Side-chain swaps in a minibinder against Legionella RecX

The surface covered by this binder is a mostly helical patch near the C-terminus of the regulatory protein RecX from Legionella, where nonpolar side chains lie among polar and charged ones. Nothing here is measured: all structures and effects on binding are computational predictions.

RecX sequence: MTKAYDCAVRLLARREHGMRELINKLTSKGFFLQESKEAVLKCQELNLQSDERFAESLCHTRFQQGYGPVRIMQELQAKYINKELIAQTLETYQEQWEEQAYLVWQKKFKDANSQLISDIQKQIRFLLYRGFPAEIAAKIVHRYQK

Starting binder sequence: DEYKINLADAKILMQAYFEYKGYSKKAFEESFQKAKEIYNRAKKSGKMSEEELSKALEKYLQLLYLKDISPEKALEIFKKMLEQ

Backbone model:
């Protein structure tokens, strides 16, 4: 067992990590790239590291924080999670994205003035920034105009 | 304090609205391109201030979002506001 492997196991004990994320952390700590890759591959073989568990964990955390599927997809892509796994992970919440957007909107803008287009624009931009699709953002904001 | 709507803001709002109403991507692109041409022509003429241009954009977006005016009619009104 190498020192890189021991470091990888300690990092995984604290939380799930993506494969590439973990390799990058090891190299940033001063381990050579090949040594880091070998350590992480061993963790995968022992089921200590899983991109599936990482994707599910990140998605759940961001959903609870009020982020939408576009933002979560972008974060998973930045962690080099394959696109089929990303789609599968986001589909788990498919029927909840619109309700989540409503709850996030309501928490931020409960008494919003809907007569000003600049206020409508700010509300849509906020939901887009949170990572909700444009169609959902427009639907939520339009539905609650007075 | 006073936020001024610009073309980038209009693009975002129009795209979201067109998607919500079920318009095609092509319909959005054509409508935005026409609005952009109208806006840029008025800006280049120098006859309107930045504030006047922004208010015209706000009215155009209001017609679409709050009044549910068709994209074609909203563009017609927008053009009349800027080419007088």

The binder has 84 residues, so every residue numbered above 100 belongs to RecX. Binder helix 1 lays L13, A16 and Y20 against the patch and makes a salt bridge from D9 to RecX R125. Helix 3 brings E58, L61 and Y65 up to RecX I117. Each mutant is made from, and compared with, the working design, meaning the best so far.

1. In helix 1, E19 only grazes RecX A134 and E135. In helix 3, Y65 rests on I117, I120, I124 and H142, with a backbone hydrogen bond to H142. What does E19A + Y65W do?

Prediction: The pair is expected to help, and both swaps enter the working design. W65 keeps the hydrogen bond and extends to RecX A138 and V141, A19 settles against E135, and binder Q62 picks up I117. The larger ring may cover more nonpolar surface, and alanine removes a negative charge near E135, but their contributions cannot be separated.

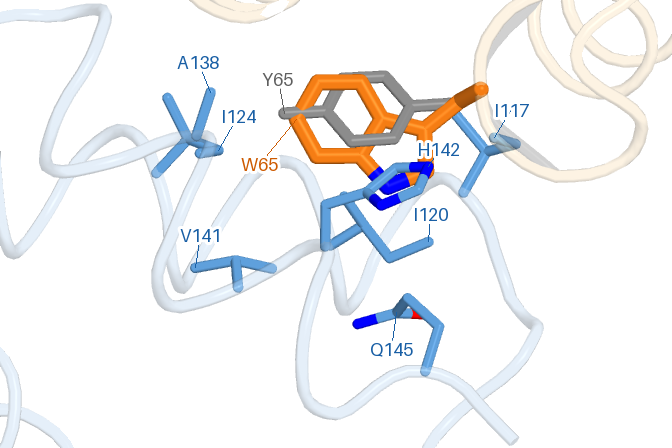
Y65W, with the old side chain gray, the new one orange, and RecX residues including I120, I124, V141 and H142 blue. Dashes in these pictures mark polar contacts in a single prediction; some don't hold up in repeat predictions, and the text doesn't count them.

2. Binder A16, in helix 1, lightly brushes RecX I124, A134 and A138, while A19 sits against E135. How does A16R + A19S fare?

Prediction: This is a far poorer predicted binder, with no reliable placement on RecX. A long, charged arginine probably fits badly among those nonpolar neighbours, though serine may also weaken the helix.

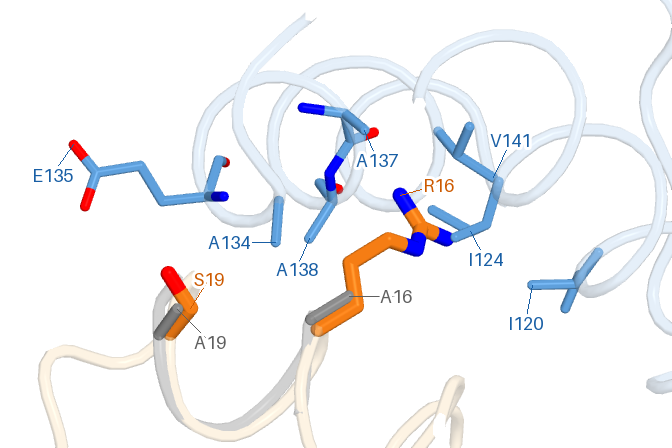
A16R + A19S laid onto the earlier pose, near RecX I124, A134, E135 and A138.

3. One helical turn from A16 and its light contacts, binder L13 leans on RecX I117. What follows from L13R + A16R?

Prediction: The swaps are expected to hurt severely, and no convincing complex emerges. Both put a charge against nonpolar surface, where shedding water is likely to be costly.

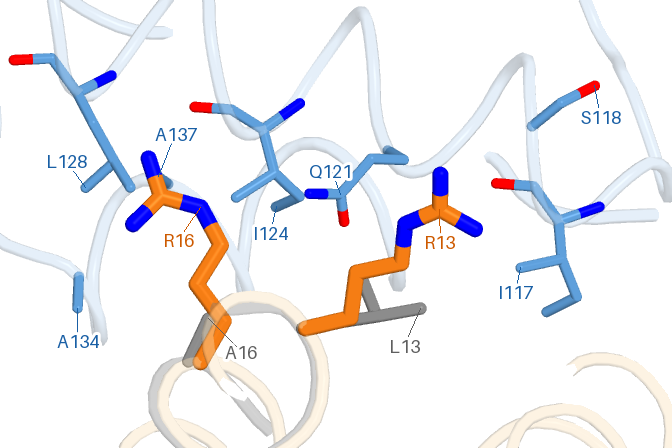
L13R + A16R laid onto the earlier pose, near RecX I117, Q121, I124 and A134.

4. Binder L61 meets RecX I117 from helix 3, and A16 just reaches I124, A134 and A138. What is the effect of A16V + L61K?

Prediction: A much poorer predicted binder results, its position uncertain. Lysine may be a poor partner for I117, or even valine may be too bulky at position 16.

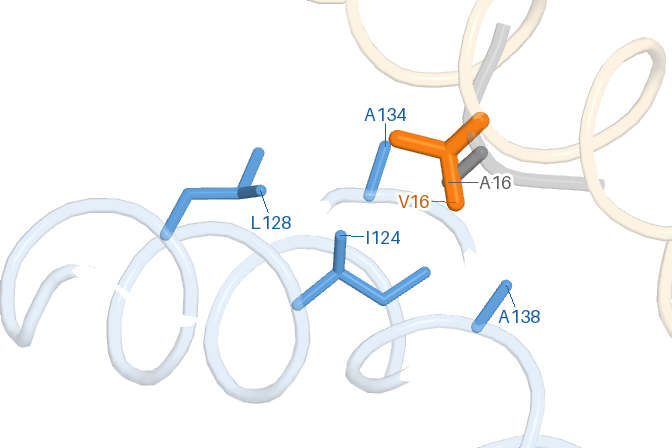
A16V beside RecX I124, L128, A134 and A138.

5. L66 in helix 3 touches RecX Q115 and I120, whereas F78 in helix 4 has no lasting contact with the target. How does L66H + F78Y compare?

Prediction: The mutant is a better predicted binder and becomes the working design. H66 hydrogen-bonds to Q115, including its backbone, while Y78 stays off the interface. Binder Y3, I5 and A16 gain contact with RecX K122, S118 and I124, respectively. Histidine plausibly suits this polar loop residue by offering bonds that leucine cannot, although an indirect effect of Y78 remains possible.

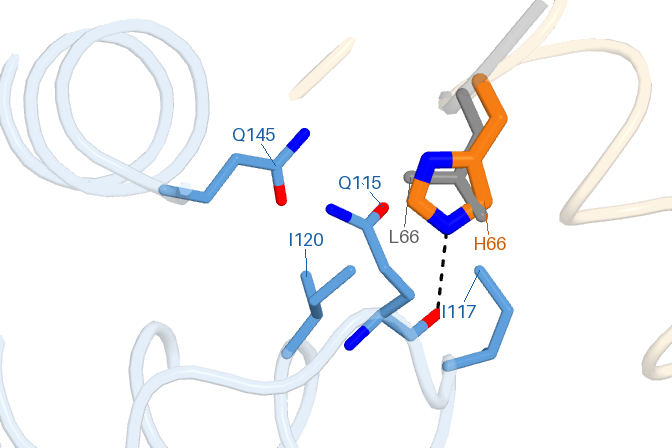
L66H beside RecX Q115, I117 and I120.

6. Binder A16 now nestles against RecX I124 and A134, with A19 still on E135. What happens with A16I + A19M?

Prediction: These swaps are expected to hurt greatly, leaving no well-defined binding mode. Larger side chains on this face may hold helix 1 away from the target.

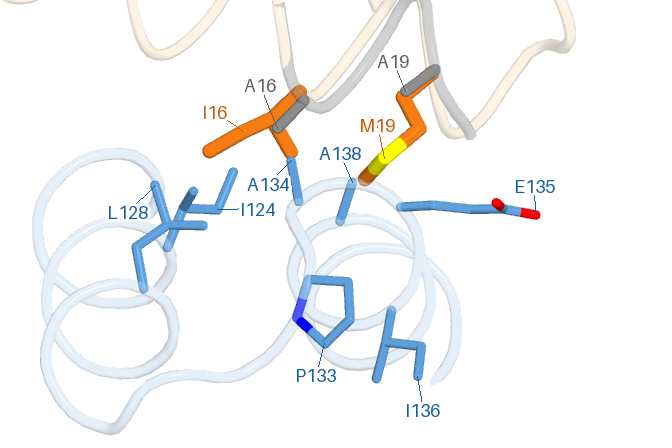
A16I + A19M laid onto the earlier pose, near RecX I124, A134 and E135.

7. The binder's loop residue Y3 lies against RecX S118 and K122, and A19 against E135. Does Y3F + A19F help or hurt?

Prediction: It is expected to hurt. F3 keeps S118 but loses K122, and F19 stays on E135. Binder D9 gains a backbone hydrogen bond to Q121 and Y20 reaches E135, but I5 leaves I117 and S118, and A16 leaves I124. The lost packing may outweigh the gains.

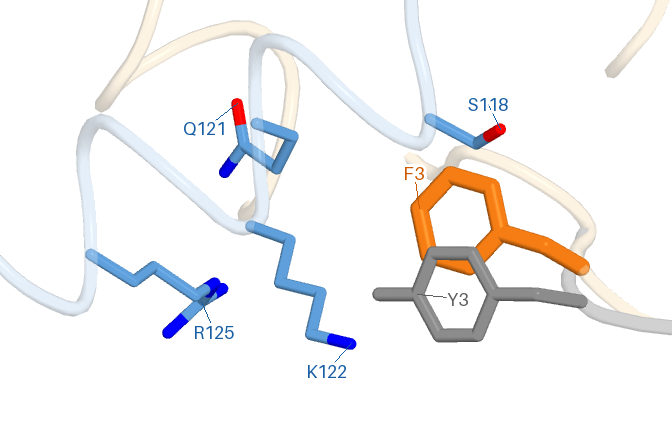
Y3F beside RecX S118, Q121, K122 and R125.

8. Binder A19 faces the acidic E135 of RecX, and E58 in helix 3 touches the nonpolar I117. What comes of A19K + E58M?

Prediction: The result is a poorer predicted binder. K19 and M58 keep the same partners, but no salt bridge to E135 appears, and A16 loses I124. A longer residue at position 19 may nudge helix 1 outward, since that contact also disappears in the mutant carrying A19F.

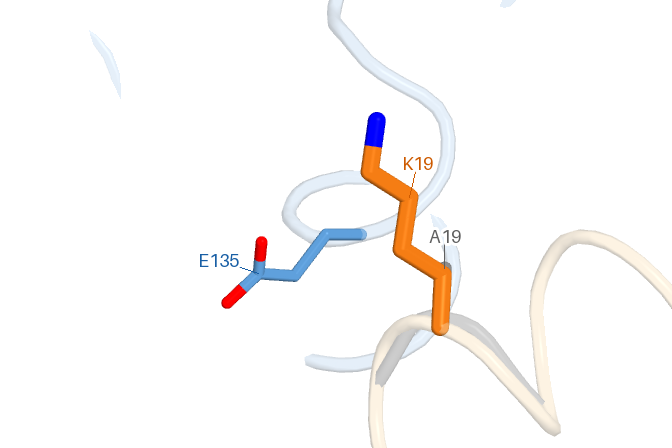
A19K beside RecX E135.

9. Binder L13 and L61 converge on RecX I117 from different helices. How does L13Y + L61I turn out?

Prediction: It is expected to hurt badly, and the binder cannot be placed with confidence. Both new residues can make nonpolar contacts, which suggests that shape matters around I117 as well as hydrophobicity.

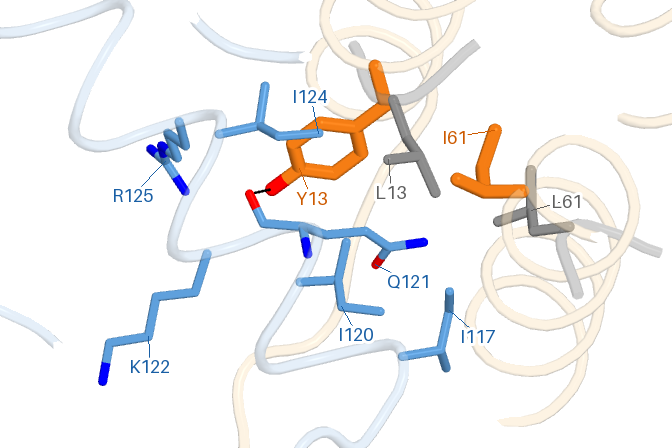
L13Y + L61I beside RecX I117, I120, Q121 and I124.

10. Along helix 1, L13 contacts RecX I117 and Y20 lies across A138, K139 and H142. What does L13D + Y20F bring?

Prediction: The mutant is a far poorer predicted binder, and it docks differently. D13 forms a salt bridge with RecX R125, while F20 sits on I120, I124, V141 and H142. Aspartate's preference for a charged partner may drive the shift, and the new contacts apparently fail to replace the old.

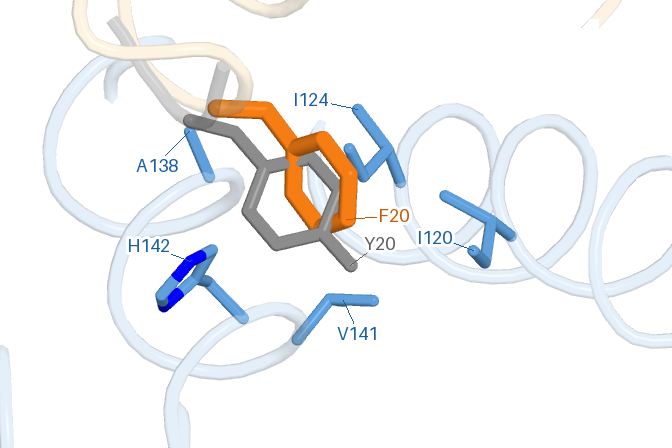
Y20F with the old binder laid onto the new pose, near RecX I120, I124, V141 and H142.

11. Binder I5, in a loop, touches RecX I117 and S118, and L61 also bears on I117. What is the outcome of I5E + L61D?

Prediction: The pair is expected to hurt a great deal. The binder adopts another pose, in which neither acidic residue holds a steady contact with RecX. Carboxylates are probably poor replacements for the hydrocarbon around I117.

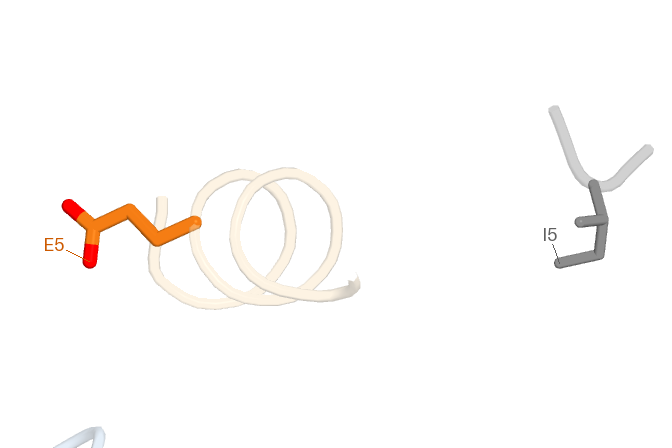
I5E with the old binder laid onto the new pose, and no RecX residue near enough to draw.

12. Binder D9 touches RecX Q121 and pairs with R125. W65 spans I117, I120, I124, A138, V141 and H142, with a backbone hydrogen bond to H142. How does D9A + W65R fare?

Prediction: It is a much poorer predicted binder, without a dependable pose. Alanine cannot make the salt bridge, and arginine is unlikely to replace a broad nonpolar ring. Either loss could be responsible.

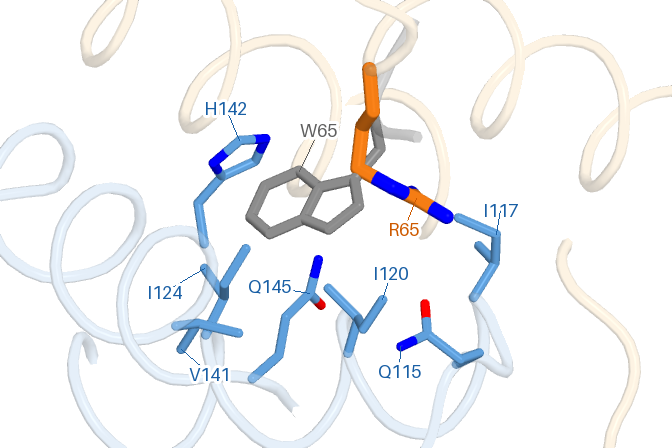
W65R laid onto the earlier pose, near RecX I120, I124, V141 and H142.

13. With binder D9 on RecX Q121 and R125, and L13 on I117, what does D9T + L13Y do?

Prediction: The swaps are expected to hurt heavily, and the bound arrangement becomes uncertain. Threonine lacks the charge that complements R125. Tyrosine may also be too large at position 13, as both mutants carrying it fare similarly.

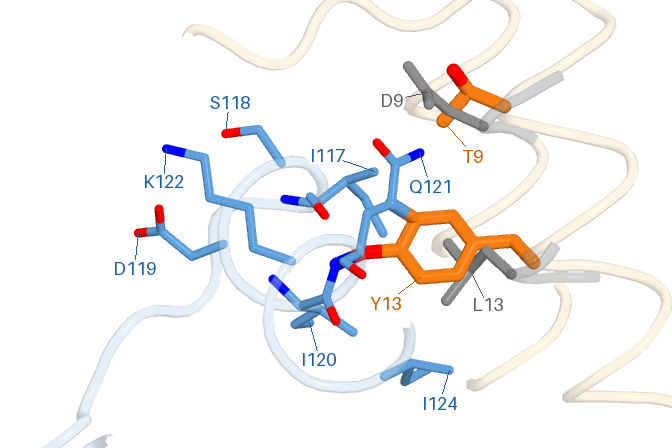
D9T + L13Y beside RecX I117, I120, Q121 and I124.

14. Binder A16 sits on RecX I124 and A134, and its helix 1 neighbour Y17 touches H142. What about A16L + Y17V?

Prediction: This too is a far poorer predicted binder, with no clear docking position. Leucine probably crowds the space that alanine fits, while valine may be too short to reach H142.

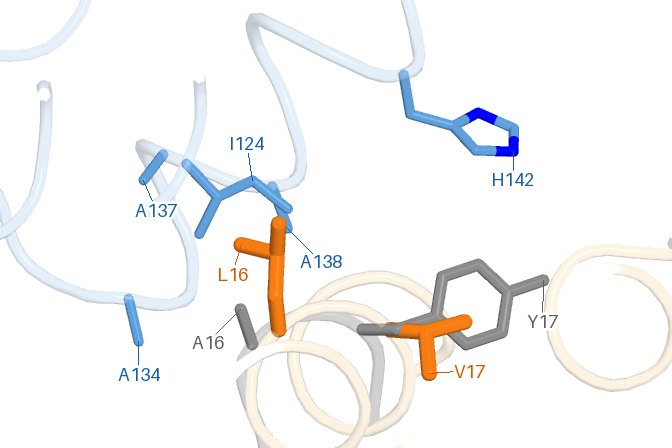
A16L + Y17V laid onto the earlier pose, near RecX I124, A134 and H142.

15. Binder Y20 covers RecX A138, K139 and H142, and L61 adjoins I117. How does Y20H + L61A compare?

Prediction: The change is expected to hurt sharply. H20 keeps A138 and K139 but loses H142, and A61 still touches I117. Binder L13 moves from I117 to I120, A16 loses A134 and Y3 loses K122, although D9 gains a hydrogen bond to Q121 and I12 meets I124. The smaller side chains seem to let the interface slip into a less favorable fit.

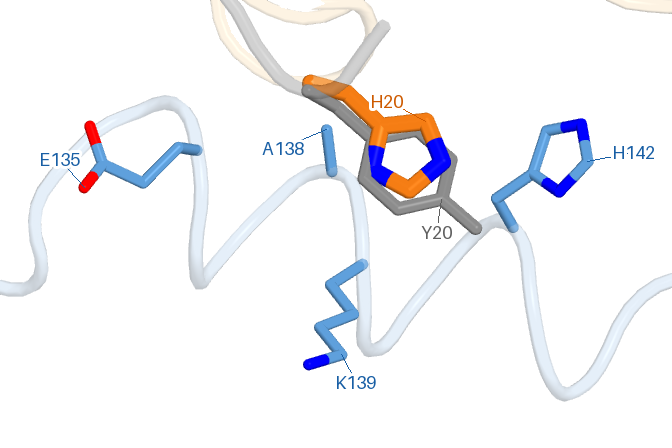
Y20H beside RecX E135, A138, K139 and H142.

16. Binder H66 hydrogen-bonds to RecX Q115, and A16 abuts I124 and A134. What results from A16F + H66T?

Prediction: The mutant is a much poorer predicted binder, and its pose is unresolved. A phenyl ring likely has no room at position 16, and threonine may fall short of Q115.

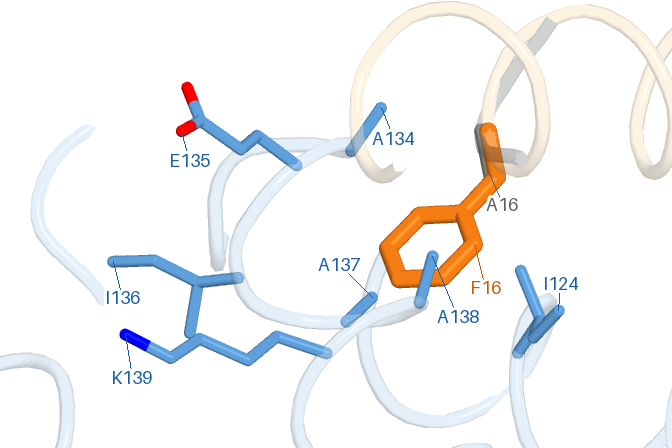
A16F laid onto the earlier pose, near RecX I124, A134 and A138.

17. Binder Y17 rests on RecX H142, while the loop residue I69 makes no persistent target contact. What is the effect of Y17W + I69M?

Prediction: The pair is expected to help and joins the working design. W17 still touches H142, M69 remains off the interface, and binder W65 loses I117. The larger ring might cover H142 better, but the contacts do not explain the gain or assign it to either swap.

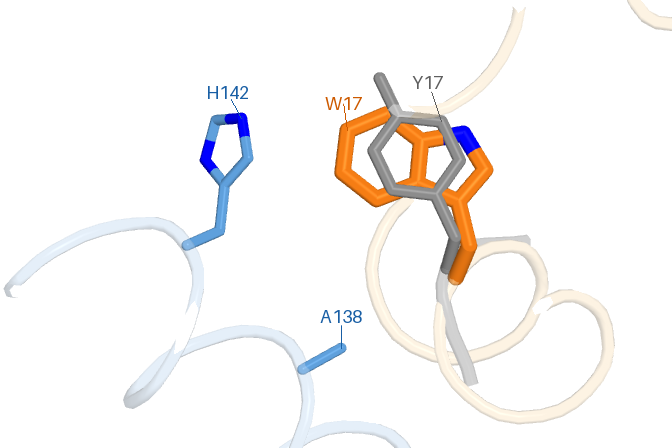
Y17W beside RecX A138 and H142.

18. Binder I5 contacts RecX I117 and S118, and Q62 in helix 3 contacts I117. How does I5L + Q62A turn out?

Prediction: Predicted binding is about the same, so the working design stays. L5 and A62 both touch I117, though L5 gives up S118. Neither that contact nor the glutamine amide appears essential, unless the swaps offset each other.

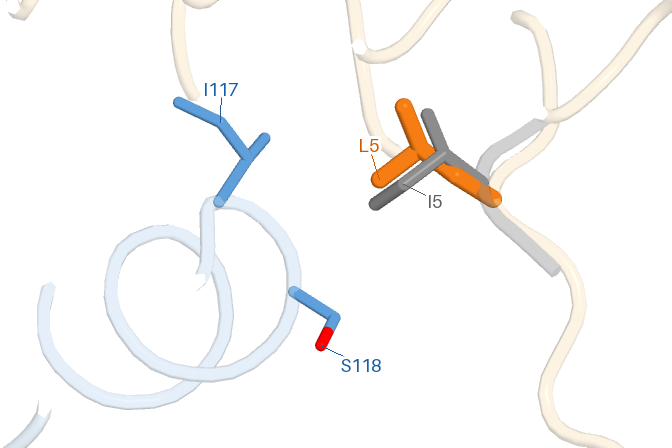
I5L beside RecX I117 and S118.

19. Binder A16 lies against RecX I124 and A134, and A19 against A134 and E135. What happens with A16L + A19G?

Prediction: These swaps are expected to hurt greatly, and no trustworthy pose is found. Leucine again probably overfills position 16, and glycine may destabilize helix 1.

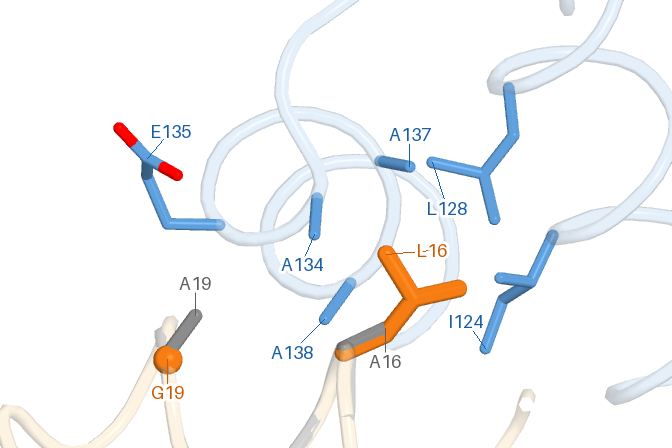
A16L + A19G laid onto the earlier pose, near RecX I124, A134, E135 and A138.

The best design overall is mutant 17, which carries Y17W + E19A + Y65W + L66H + I69M + F78Y. It is a far better predicted binder than the starting design, and its interface is modelled with confidence.

Final binder sequence: DEYKINLADAKILMQAWFAYKGYSKKAFEESFQKAKEIYNRAKKSGKMSEEELSKALEKYLQLLWHKDMSPEKALEIYKKMLEQ

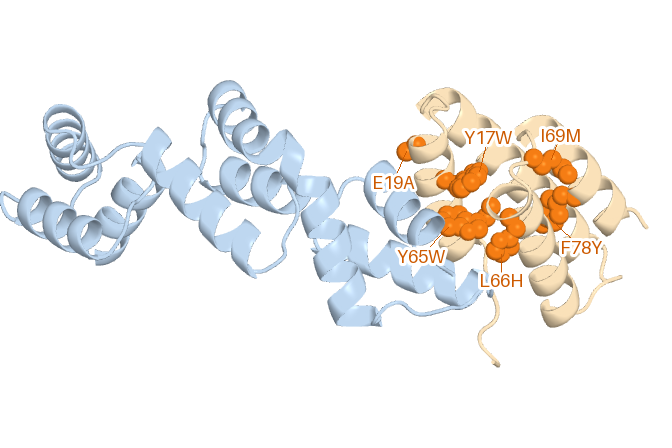
The final complex, with RecX pale blue, the binder pale orange, and side chains that differ from the start as orange spheres.

What does RecX want from a binder? Because the swaps all come in pairs, preferences at single positions are inferences. The predictions favor a close nonpolar fit from helices 1 and 3, with leucines at binder positions 13 and 61 against RecX I117, and tryptophan at 65 across I120, I124, A138, V141 and H142. Around this core they favor large aromatics at 17 and 20 near H142, aspartate at 9 opposite R125, and histidine at 66 to hydrogen-bond with Q115. Leucine at 5 and alanine at 62 are tolerated together.

Where helix 1 passes RecX A134, the predictions favor alanine at both 16 and 19. Every mutant that enlarges position 16, even to valine, is a far poorer predicted binder. They also argue against putting charges at 13, 61 or 65, reshaping or shortening the leucines on I117, and giving up the salt bridge to R125.